Mutating a nanobody against a DUF3617 family protein

The target is a DUF3617 family protein from the OM43 clade: MHKYLVFILFPLVSFAEEITFECKYKSNNDNQPTEMNESIIYDTSKESLIVIRYKEPLQCVKDNWVMNCQGRFENDNEDIQDLITIGRKDINYRQTITLTKKDNSAKTVNQFKGKCRIVESN

The starting nanobody (VHH), numbered sequentially along its chain: QVQLVESGGGLVQAGGSLRLSCAASGRIFNDYFIAWFRQAPGKEREFVAAVDYGGGWAYADSVKGRFTISRDNAKNTVFLQMNSLKPEDTAVYYCAASRFFAFADDPDRYDYWGQGTQVTVSS

Structure prediction before any mutation:
């Protein structure tokens, strides 16, 4: 008896597969150089990047070369646009955080570059 | 209500070790990353190290290799293990919480601060 026919019914249910990246980058602070290592999780079924500092995942679009994940957030004073780019072959890490004051008096762009590795692909 | 409480400071000889603890409320511990800053007399607060729930960490280059930050999820506590201590490590050490990990070294991006614990390294 094929008890594995029950497994066929399970493929009709959407799978979520998570890929954990460990990404290392440095701060842009010349006065106090800081090395950072961040764990970020890509959800393949939702095409989104879970980053612990945000309550909502970043939405991702892939091409042959890169995965671009972005989100827009806000606090009381600023609008925040965060763009994380991960190379699909070299797994290089780039992040651009754009902070815009809500009165439009100032805009700052902060860029970070580094490299990731895949830690848990299960 | 958010509380961060440091402990473990004290006097230690150069080359020695000390372990700081930061006890956090459960909501901070689950939603925020925790960092250590330090402030020597007449100096600005400087970043030391940070750790988040998802395994992320950051270290100032000046302490990397000597200091290790870690977390104990069962105790809602972050630890800073300080080895090979030098007189220039003398400072008040503060724990702090933020959600903005890319700016972990910017004290202006931190929402919550502890009261501080004194570390003194004698030569």
């Amino acid at each position: 008896m094929h008890k594995y026919l029950v497994f066929i019914l399970f493929p009709l249910v959407s799978f979520a597969e998570e890929i954990t990246f460990e990404c290392k980058y440095k701060s842009n602070n010349d006065n106090q150089p800081t090395e950072m290592n961040e764990s970020i999780i890509y959800d393949t079924s939702k095409e989104s990047l879970i980053v612990i500092r945000y309550k909502e995942p970043l939405q991702c679009v892939k091409d042959n070369w890169v995965m671009n994940c972005q989100g827009r957030f806000e606090n009381d004073n600023e609008d925040i646009q965060d763009l994380i780019t991960i190379g699909r072959k070299d797994i290089n890490y780039r992040q651009t955080i754009t902070l815009t004051k809500k009165d439009n008096s100032a805009k700052t762009v902060n860029q970070f570059k580094g490299k990731c590795r895949i830690v848990e692909s299960n | 209500q958010v509380q961060l409480v440091e402990s473990g400071g004290g006097l230690v000889q150069a080359g020695g070790s000390l372990r700081l603890s930061c006890a956090a409320s459960g909501r901070i511990f689950n939603d925020y990353f925790i960092a250590w800053f330090r402030q020597a007399p007449g100096k600005e607060r400087e970043f030391v190290a940070a750790v988040d729930y998802g395994g992320g960490w950051a270290y100032a280059d000046s302490v990397k290799g000597r200091f290790t930050i870690s977390r104990d999820n069962a105790k809602n506590t972050v630890f800073l293990q300080m080895n090979s201590l030098k007189p220039e490590d003398t400072a008040v050490y503060y724990c702090a919480a933020s959600r903005f990990f890319a700016f972990a070294d910017d004290p202006d991006r931190y929402d919550y601060w502890g009261q501080g614990t004194q570390v003194t390294v004698s030569s």

Every structure and outcome here is computed, and none comes from a measurement.

Q: In the binder, CDR2 Asp52 grazes target Ile52 and CDR3 Phe101 rests on target Glu38. What does p.Asp52Val/p.Phe101Trp do?

A: The calculation disfavors it. Trp101 hydrogen-bonds to target Tyr25 and meets target Met36 and Arg53, while Val52 has no lasting contact. The contacts do not readily explain the setback.

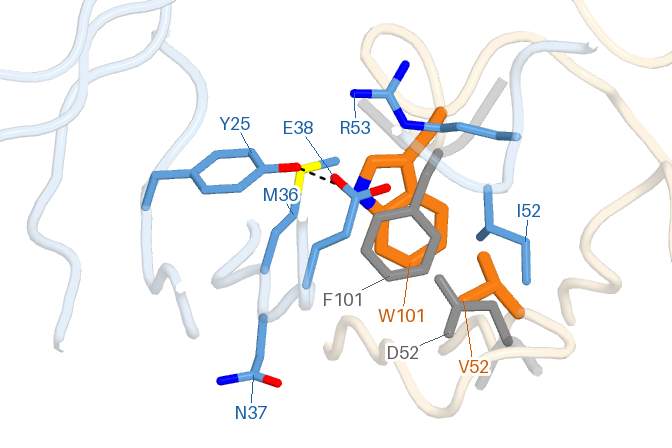
p.Asp52Val/p.Phe101Trp near target Tyr25, Met36 and Ile52, with old side chains gray, new ones orange and target residues blue. Here and below, any dashes link polar atoms that lie close in one sampled model; the text goes by what most predictions agree on, which may be fewer bonds.

Q: Binder Tyr53 in CDR2 touches target Ile52. In CDR3, Phe100 touches target Ile80 and Arg109 forms a salt bridge with target Glu78. How does p.Tyr53Asn/p.Phe100Asp/p.Arg109Asn fare?

A: It is strongly disfavored, and no reliable pose emerges. Putting a charge beside a hydrophobic residue and removing the salt bridge may both contribute.

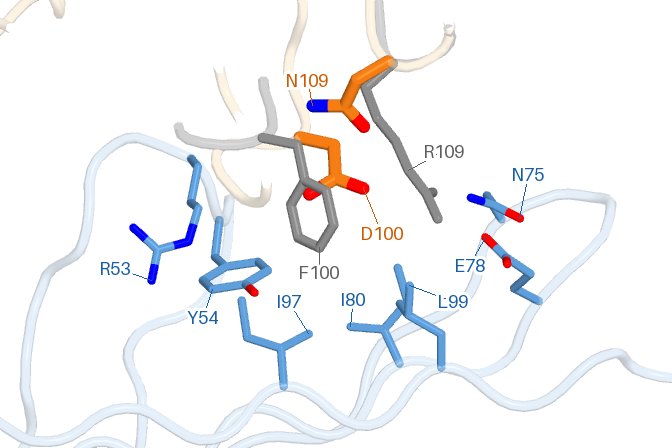
p.Phe100Asp/p.Arg109Asn overlaid on the parent's pose, near target Glu78 and Ile80.

Q: What if p.Arg99Asn/p.Arg109Asn replaces that bridging arginine along with CDR3 Arg99, which brushes target Arg53?

A: The calculation heavily disfavors the pair and cannot place the binder confidently. The mutation shared with the previous round suggests that the salt bridge matters.

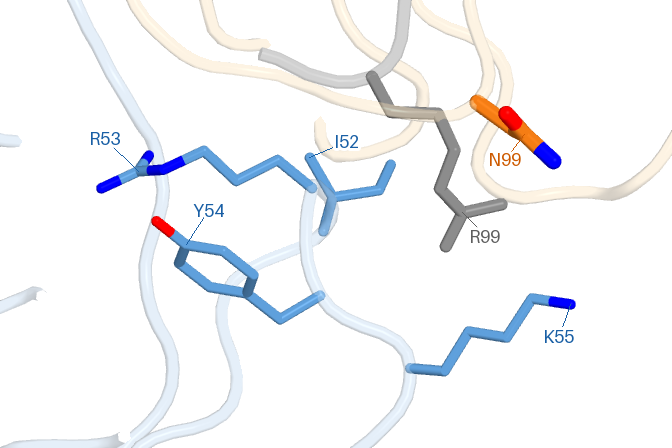
p.Arg99Asn overlaid on the parent's pose, near target Arg53 and Lys55.

Q: CDR2 Gly56 lightly touches target Asn37 and Glu38, and binder Phe100 lies against target Ile80. What follows from p.Gly56Pro/p.Phe100Leu?

A: This variant is strongly disfavored, with its placement uncertain. Proline may restrict the backbone just before binder Trp57, which pairs with a target strand.

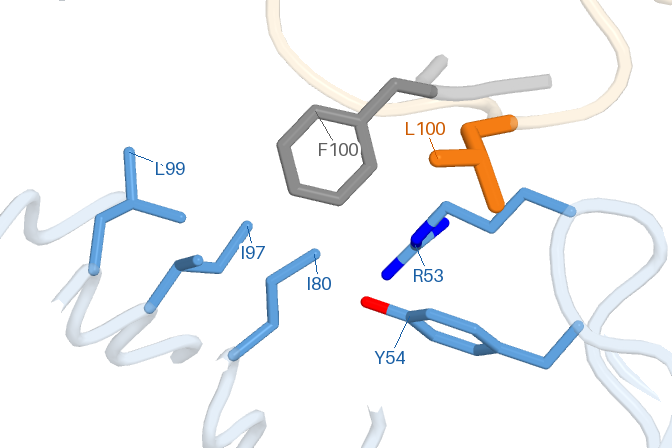
p.Phe100Leu overlaid on the parent's pose, near target Tyr54 and Ile80.

Q: With binder Tyr53 against target Ile52 and CDR3 Ala102 against target Phe112, how does p.Tyr53Arg/p.Ala102Ser compare?

A: It is favored by the calculation and becomes the parent for the next round. Binder Arg53 keeps the contact with target Ile52 and hydrogen-bonds to its backbone, while Ser102 bonds to target Tyr25 and Gln95. These additions may outweigh losses elsewhere, including framework Asp61's salt bridge to target Lys26.

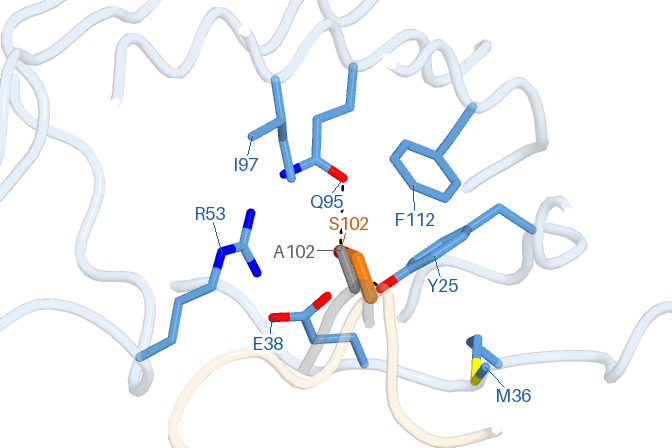
p.Ala102Ser among target Tyr25, Gln95 and Phe112.

Q: Binder Arg99 sits near the like charge of target Lys55, and Ser102 bonds to target Tyr25 and Gln95. What comes of p.Arg99Phe/p.Ser102Val?

A: The pair is disfavored. Phe99 meets target Lys55, and Val102 lies against target Ile80 and Ile97. These contacts apparently fail to repay the loss of serine's hydrogen bonds and of one between binder Asp105 and target Ser27.

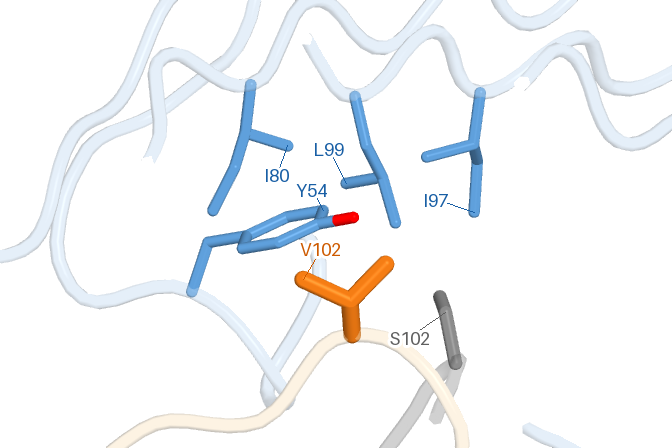
p.Ser102Val near target Ile80 and Ile97, with the parent overlaid on the new pose.

Q: In CDR3, Phe101 covers target Met36 and Glu38, while Pro107 has no lasting target contact. What about p.Phe101Gly/p.Pro107Glu?

A: The calculation disfavors it. Gly101 only skims target Arg53, Glu107 finds no steady partner, and binder Ser102 loses target Tyr25 and Phe112. Glycine probably loosens the loop.

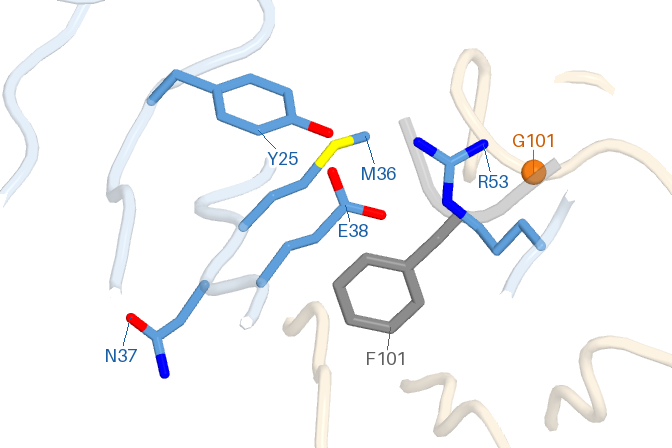
p.Phe101Gly beside target Met36, Glu38 and Arg53.

Q: Binder Phe100 touches target Ile80, Phe101 target Met36 and Glu38, and Ser102 target Tyr25, Gln95 and Phe112. What happens with p.Phe100Trp/p.Phe101Val/p.Ser102Leu?

A: The set is favored, and all three mutations carry forward. The pose shifts, bringing Trp100 against target Tyr54 and Lys55, and Leu102 against target Tyr54, Ile80 and Ile97. The backbones of Val101 and Leu102 hydrogen-bond to target Arg53. The gain plausibly comes from reseating the loop as a unit, burying hydrophobic surface while satisfying backbone polar groups.

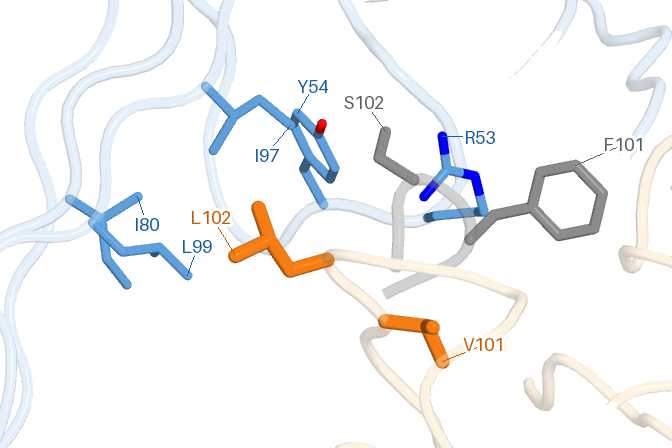
p.Phe101Val/p.Ser102Leu near target Arg53, Tyr54 and Ile80, with the parent overlaid on the new pose.

Q: CDR2 Tyr59 shares a backbone hydrogen bond with target Glu35, binder Trp100 leans on target Tyr54 and Lys55, and Arg109 pairs with target Glu78. How does p.Tyr59Ile/p.Trp100Phe/p.Arg109His do?

A: It is disfavored relative to the parent. Ile59 keeps the backbone bond, and Phe100 retains tryptophan's partners while adding target Phe73. The shorter, mostly neutral His109 loses the salt bridge, a likely cost.

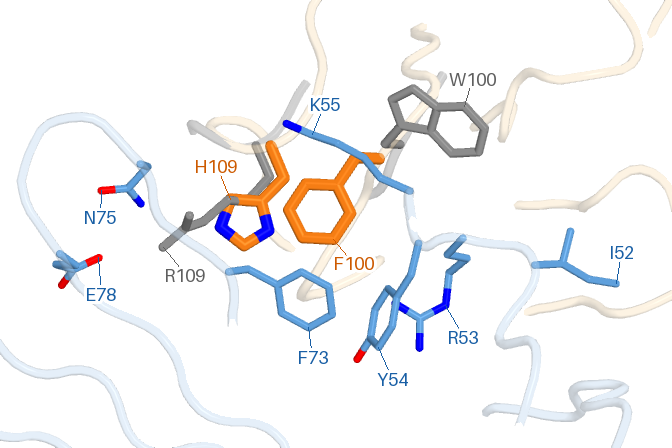
p.Trp100Phe/p.Arg109His with target Tyr54, Lys55, Phe73 and Glu78.

Q: CDR2 Ala58 sits on target Met36, and binder Arg109 bridges to target Glu78. What is the effect of p.Ala58Leu/p.Arg109Gln?

A: The calculation strongly disfavors it. The binder docks differently, with Leu58 touching target Met36, Glu38 and Arg53, and Gln109 lacking a stable partner. Extra bulk at 58, the lost charge at 109, or both could displace it.

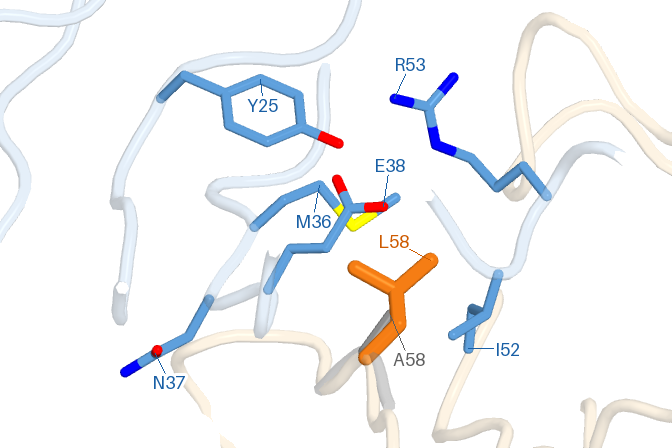
p.Ala58Leu near target Met36, Glu38 and Arg53, with the parent overlaid on the new pose.

Q: Binder Gly56 grazes target Asn37 and Glu38, while CDR3 Phe103 nestles among target Ile97, Leu99, Asn110 and Phe112. Where does p.Gly56Tyr/p.Phe103Ser lead?

A: The result is heavily disfavored. Tyr56 reaches target Met36, Glu38 and Arg53, but Ser103 makes only glancing contacts and binder Arg53 lets go of target Ile52. Small, polar serine probably cannot cover the largely hydrophobic patch.

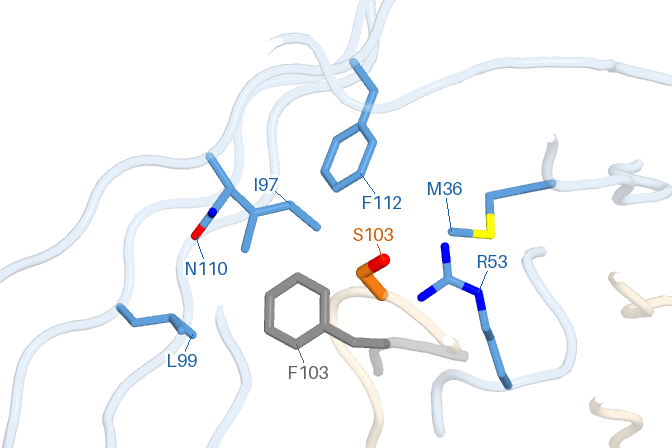
p.Phe103Ser beside target Ile97, Leu99, Asn110 and Phe112.

Q: CDR2 Trp57 spans target Lys24, Glu35, Met36 and Asn37, bonding backbone to backbone with the last. Binder Arg109 pairs with target Glu78. How does p.Trp57Leu/p.Arg109Lys fare?

A: It is disfavored by a wide margin and yields no dependable pose. Lysine preserves the charge, so suspicion falls on the loss of tryptophan's broad ring, though lysine's shorter reach may also matter.

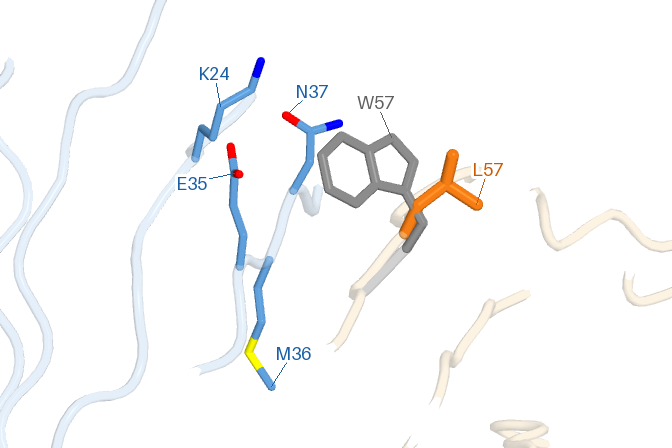
p.Trp57Leu overlaid on the parent's pose, near target Lys24, Glu35 and Asn37.

Q: Binder Phe103 covers the patch around target Ile97, and CDR3 Asp105 skims target Ser27, Gln32 and Thr34. What does p.Phe103Gly/p.Asp105Leu bring?

A: The calculation strongly disfavors this pair. Gly103 loses the patch, Leu105 makes little contact, and binder Val101 and Leu102 lose their bonds to target Arg53. The side chain at 103 may therefore help anchor its neighbors.

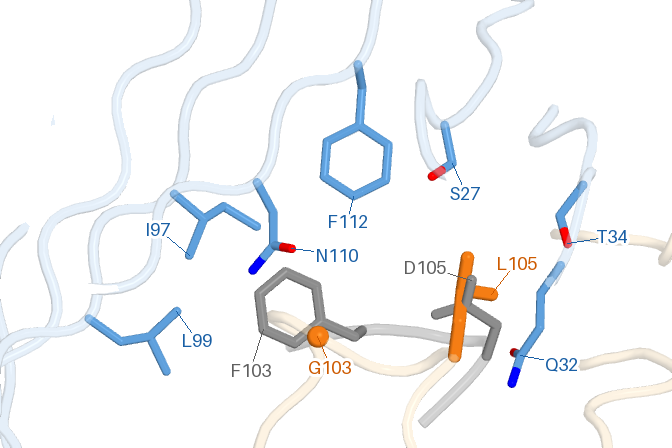
p.Phe103Gly/p.Asp105Leu with target Gln32, Thr34, Ile97 and Phe112.

Q: CDR2 Gly54 just reaches target Ile52, and binder Phe103 occupies that same patch. What about p.Gly54Asn/p.Phe103Leu?

A: The calculation favors it, making it the parent. Asn54 settles against target Ile52, Leu103 keeps all of phenylalanine's partners, and binder Leu102 gains target Phe73. The patch seems to need hydrophobic bulk but not necessarily a ring, although either mutation could supply the gain.

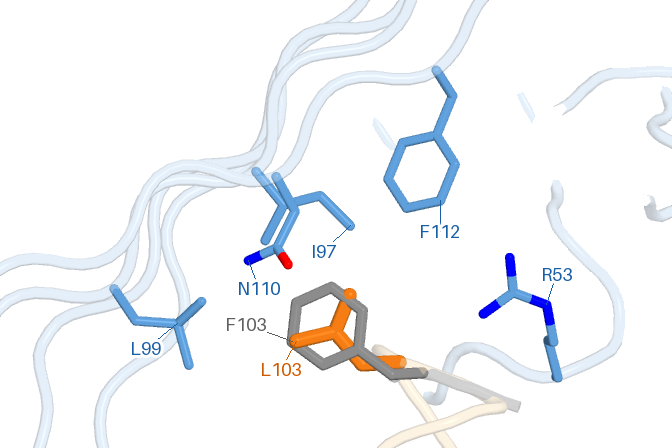
p.Phe103Leu among target Ile97, Leu99, Asn110 and Phe112.

Q: In CDR3, Trp100 rests on target Tyr54 and Lys55, Val101 bonds to target Arg53, and Ala104 touches target Met36. How does p.Trp100Arg/p.Val101Gly/p.Ala104Thr compare?

A: It is sharply disfavored, and the binder cannot be reliably placed. A positive charge near target Lys55 and a more flexible backbone are plausible causes.

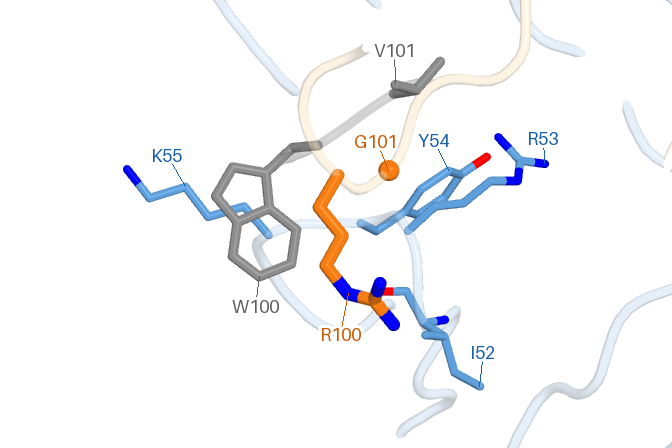
p.Trp100Arg/p.Val101Gly overlaid on the parent's pose, near target Arg53, Tyr54 and Lys55.

Q: Binder Arg53 bonds to the backbone of target Ile52, and Trp100 lies on target Tyr54 and Lys55. What follows from p.Arg53Tyr/p.Trp100Arg?

A: The calculation heavily disfavors the variant. In a different pose, Tyr53 meets target Lys55 and Arg100 meets target Asn75. As in the previous round, arginine at 100 may be a poor match for the positively charged target loop.

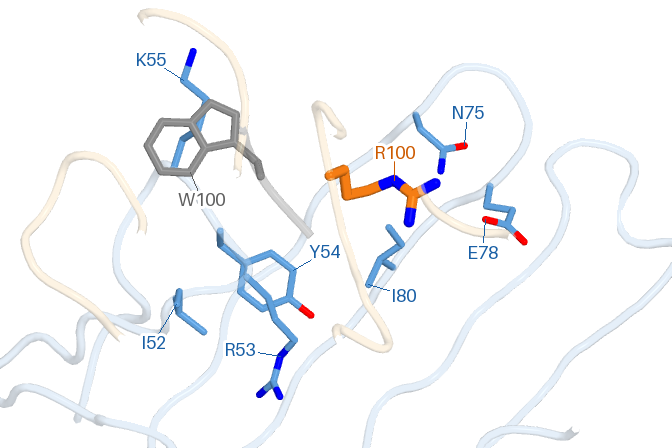
p.Trp100Arg with target Tyr54, Lys55 and Asn75.

Q: Binder Trp57 lies along the target strand around Asn37, Val101 bonds to target Arg53, and Arg109 bridges to target Glu78. What does p.Trp57Ile/p.Val101Pro/p.Arg109Ile do?

A: It is strongly disfavored, leaving no trustworthy pose. A broad ring, a backbone hydrogen-bond donor and a positive charge vanish together, and any could be responsible.

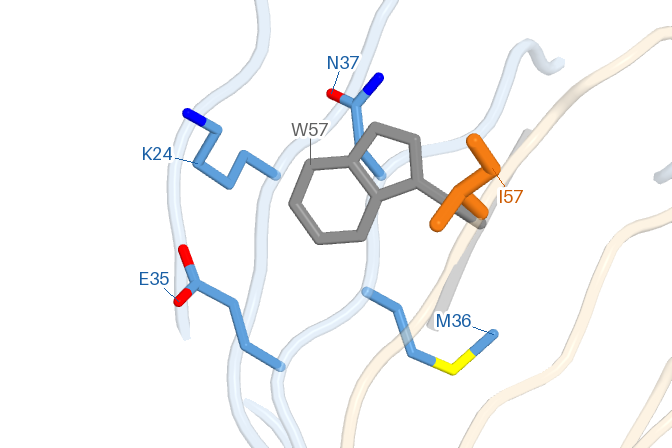
p.Trp57Ile overlaid on the parent's pose, near target Lys24, Met36 and Asn37.

Q: CDR1 Phe33 presses on target Arg53, while the binder's own Arg53 holds target Ile52. What comes of p.Phe33Ser/p.Arg53Gln?

A: The calculation disfavors it by a large margin and finds no convincing placement. Both shorter side chains probably offer less support to the same target loop.

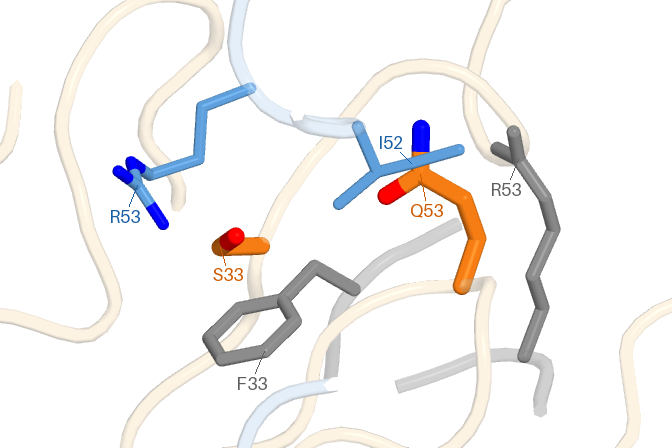
p.Phe33Ser/p.Arg53Gln beside target Ile52 and Arg53.

The best design carries p.Tyr53Arg/p.Gly54Asn/p.Phe100Trp/p.Phe101Val/p.Ala102Leu/p.Phe103Leu. It is strongly favored over the start and has a confidently predicted interface.

Its sequence is: QVQLVESGGGLVQAGGSLRLSCAASGRIFNDYFIAWFRQAPGKEREFVAAVDRNGGWAYADSVKGRFTISRDNAKNTVFLQMNSLKPEDTAVYYCAASRWVLLADDPDRYDYWGQGTQVTVSS

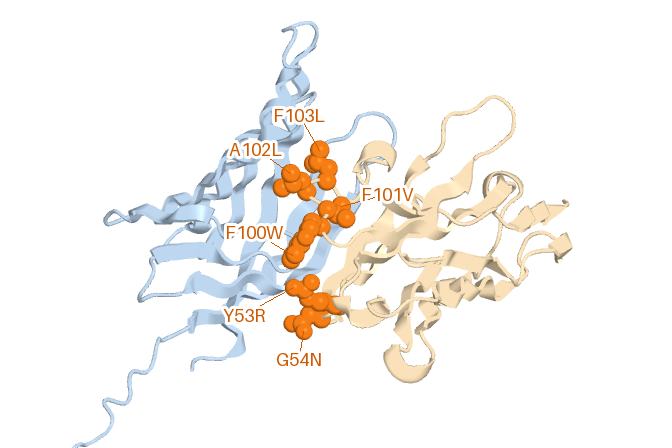
The final complex, with the target pale blue, the binder pale orange and side chains that differ from the start as orange spheres.

Against this target, the predictions favor a hydrophobic CDR3. Binder Trp100 covers target Tyr54 and Lys55, Leu102 meets target Tyr54, Phe73 and Ile80, and leucine or phenylalanine at 103 covers target Ile97, Leu99, Asn110 and Phe112. The backbones of binder Val101 and Leu102 hold target Arg53, and binder Arg109 pairs with target Glu78.

The favored design also supports target Ile52 with binder Arg53 and Asn54, and target Arg53 with the ring of binder Phe33. In CDR2, a broad Trp57, a small Ala58 and the backbone at 59 line the target strand from Glu35 to Asn37. Framework Asp61 and Lys64 add salt bridges to target Lys26 and Glu35, respectively.

Because mutations always come in groups here, preferences at single positions are inferences. On that basis, the predictions favor keeping binder Phe33, Trp57 and Arg109, and avoiding a charge at 100, glycine or proline at 101, serine or glycine at 103, and added bulk at 56 or 58.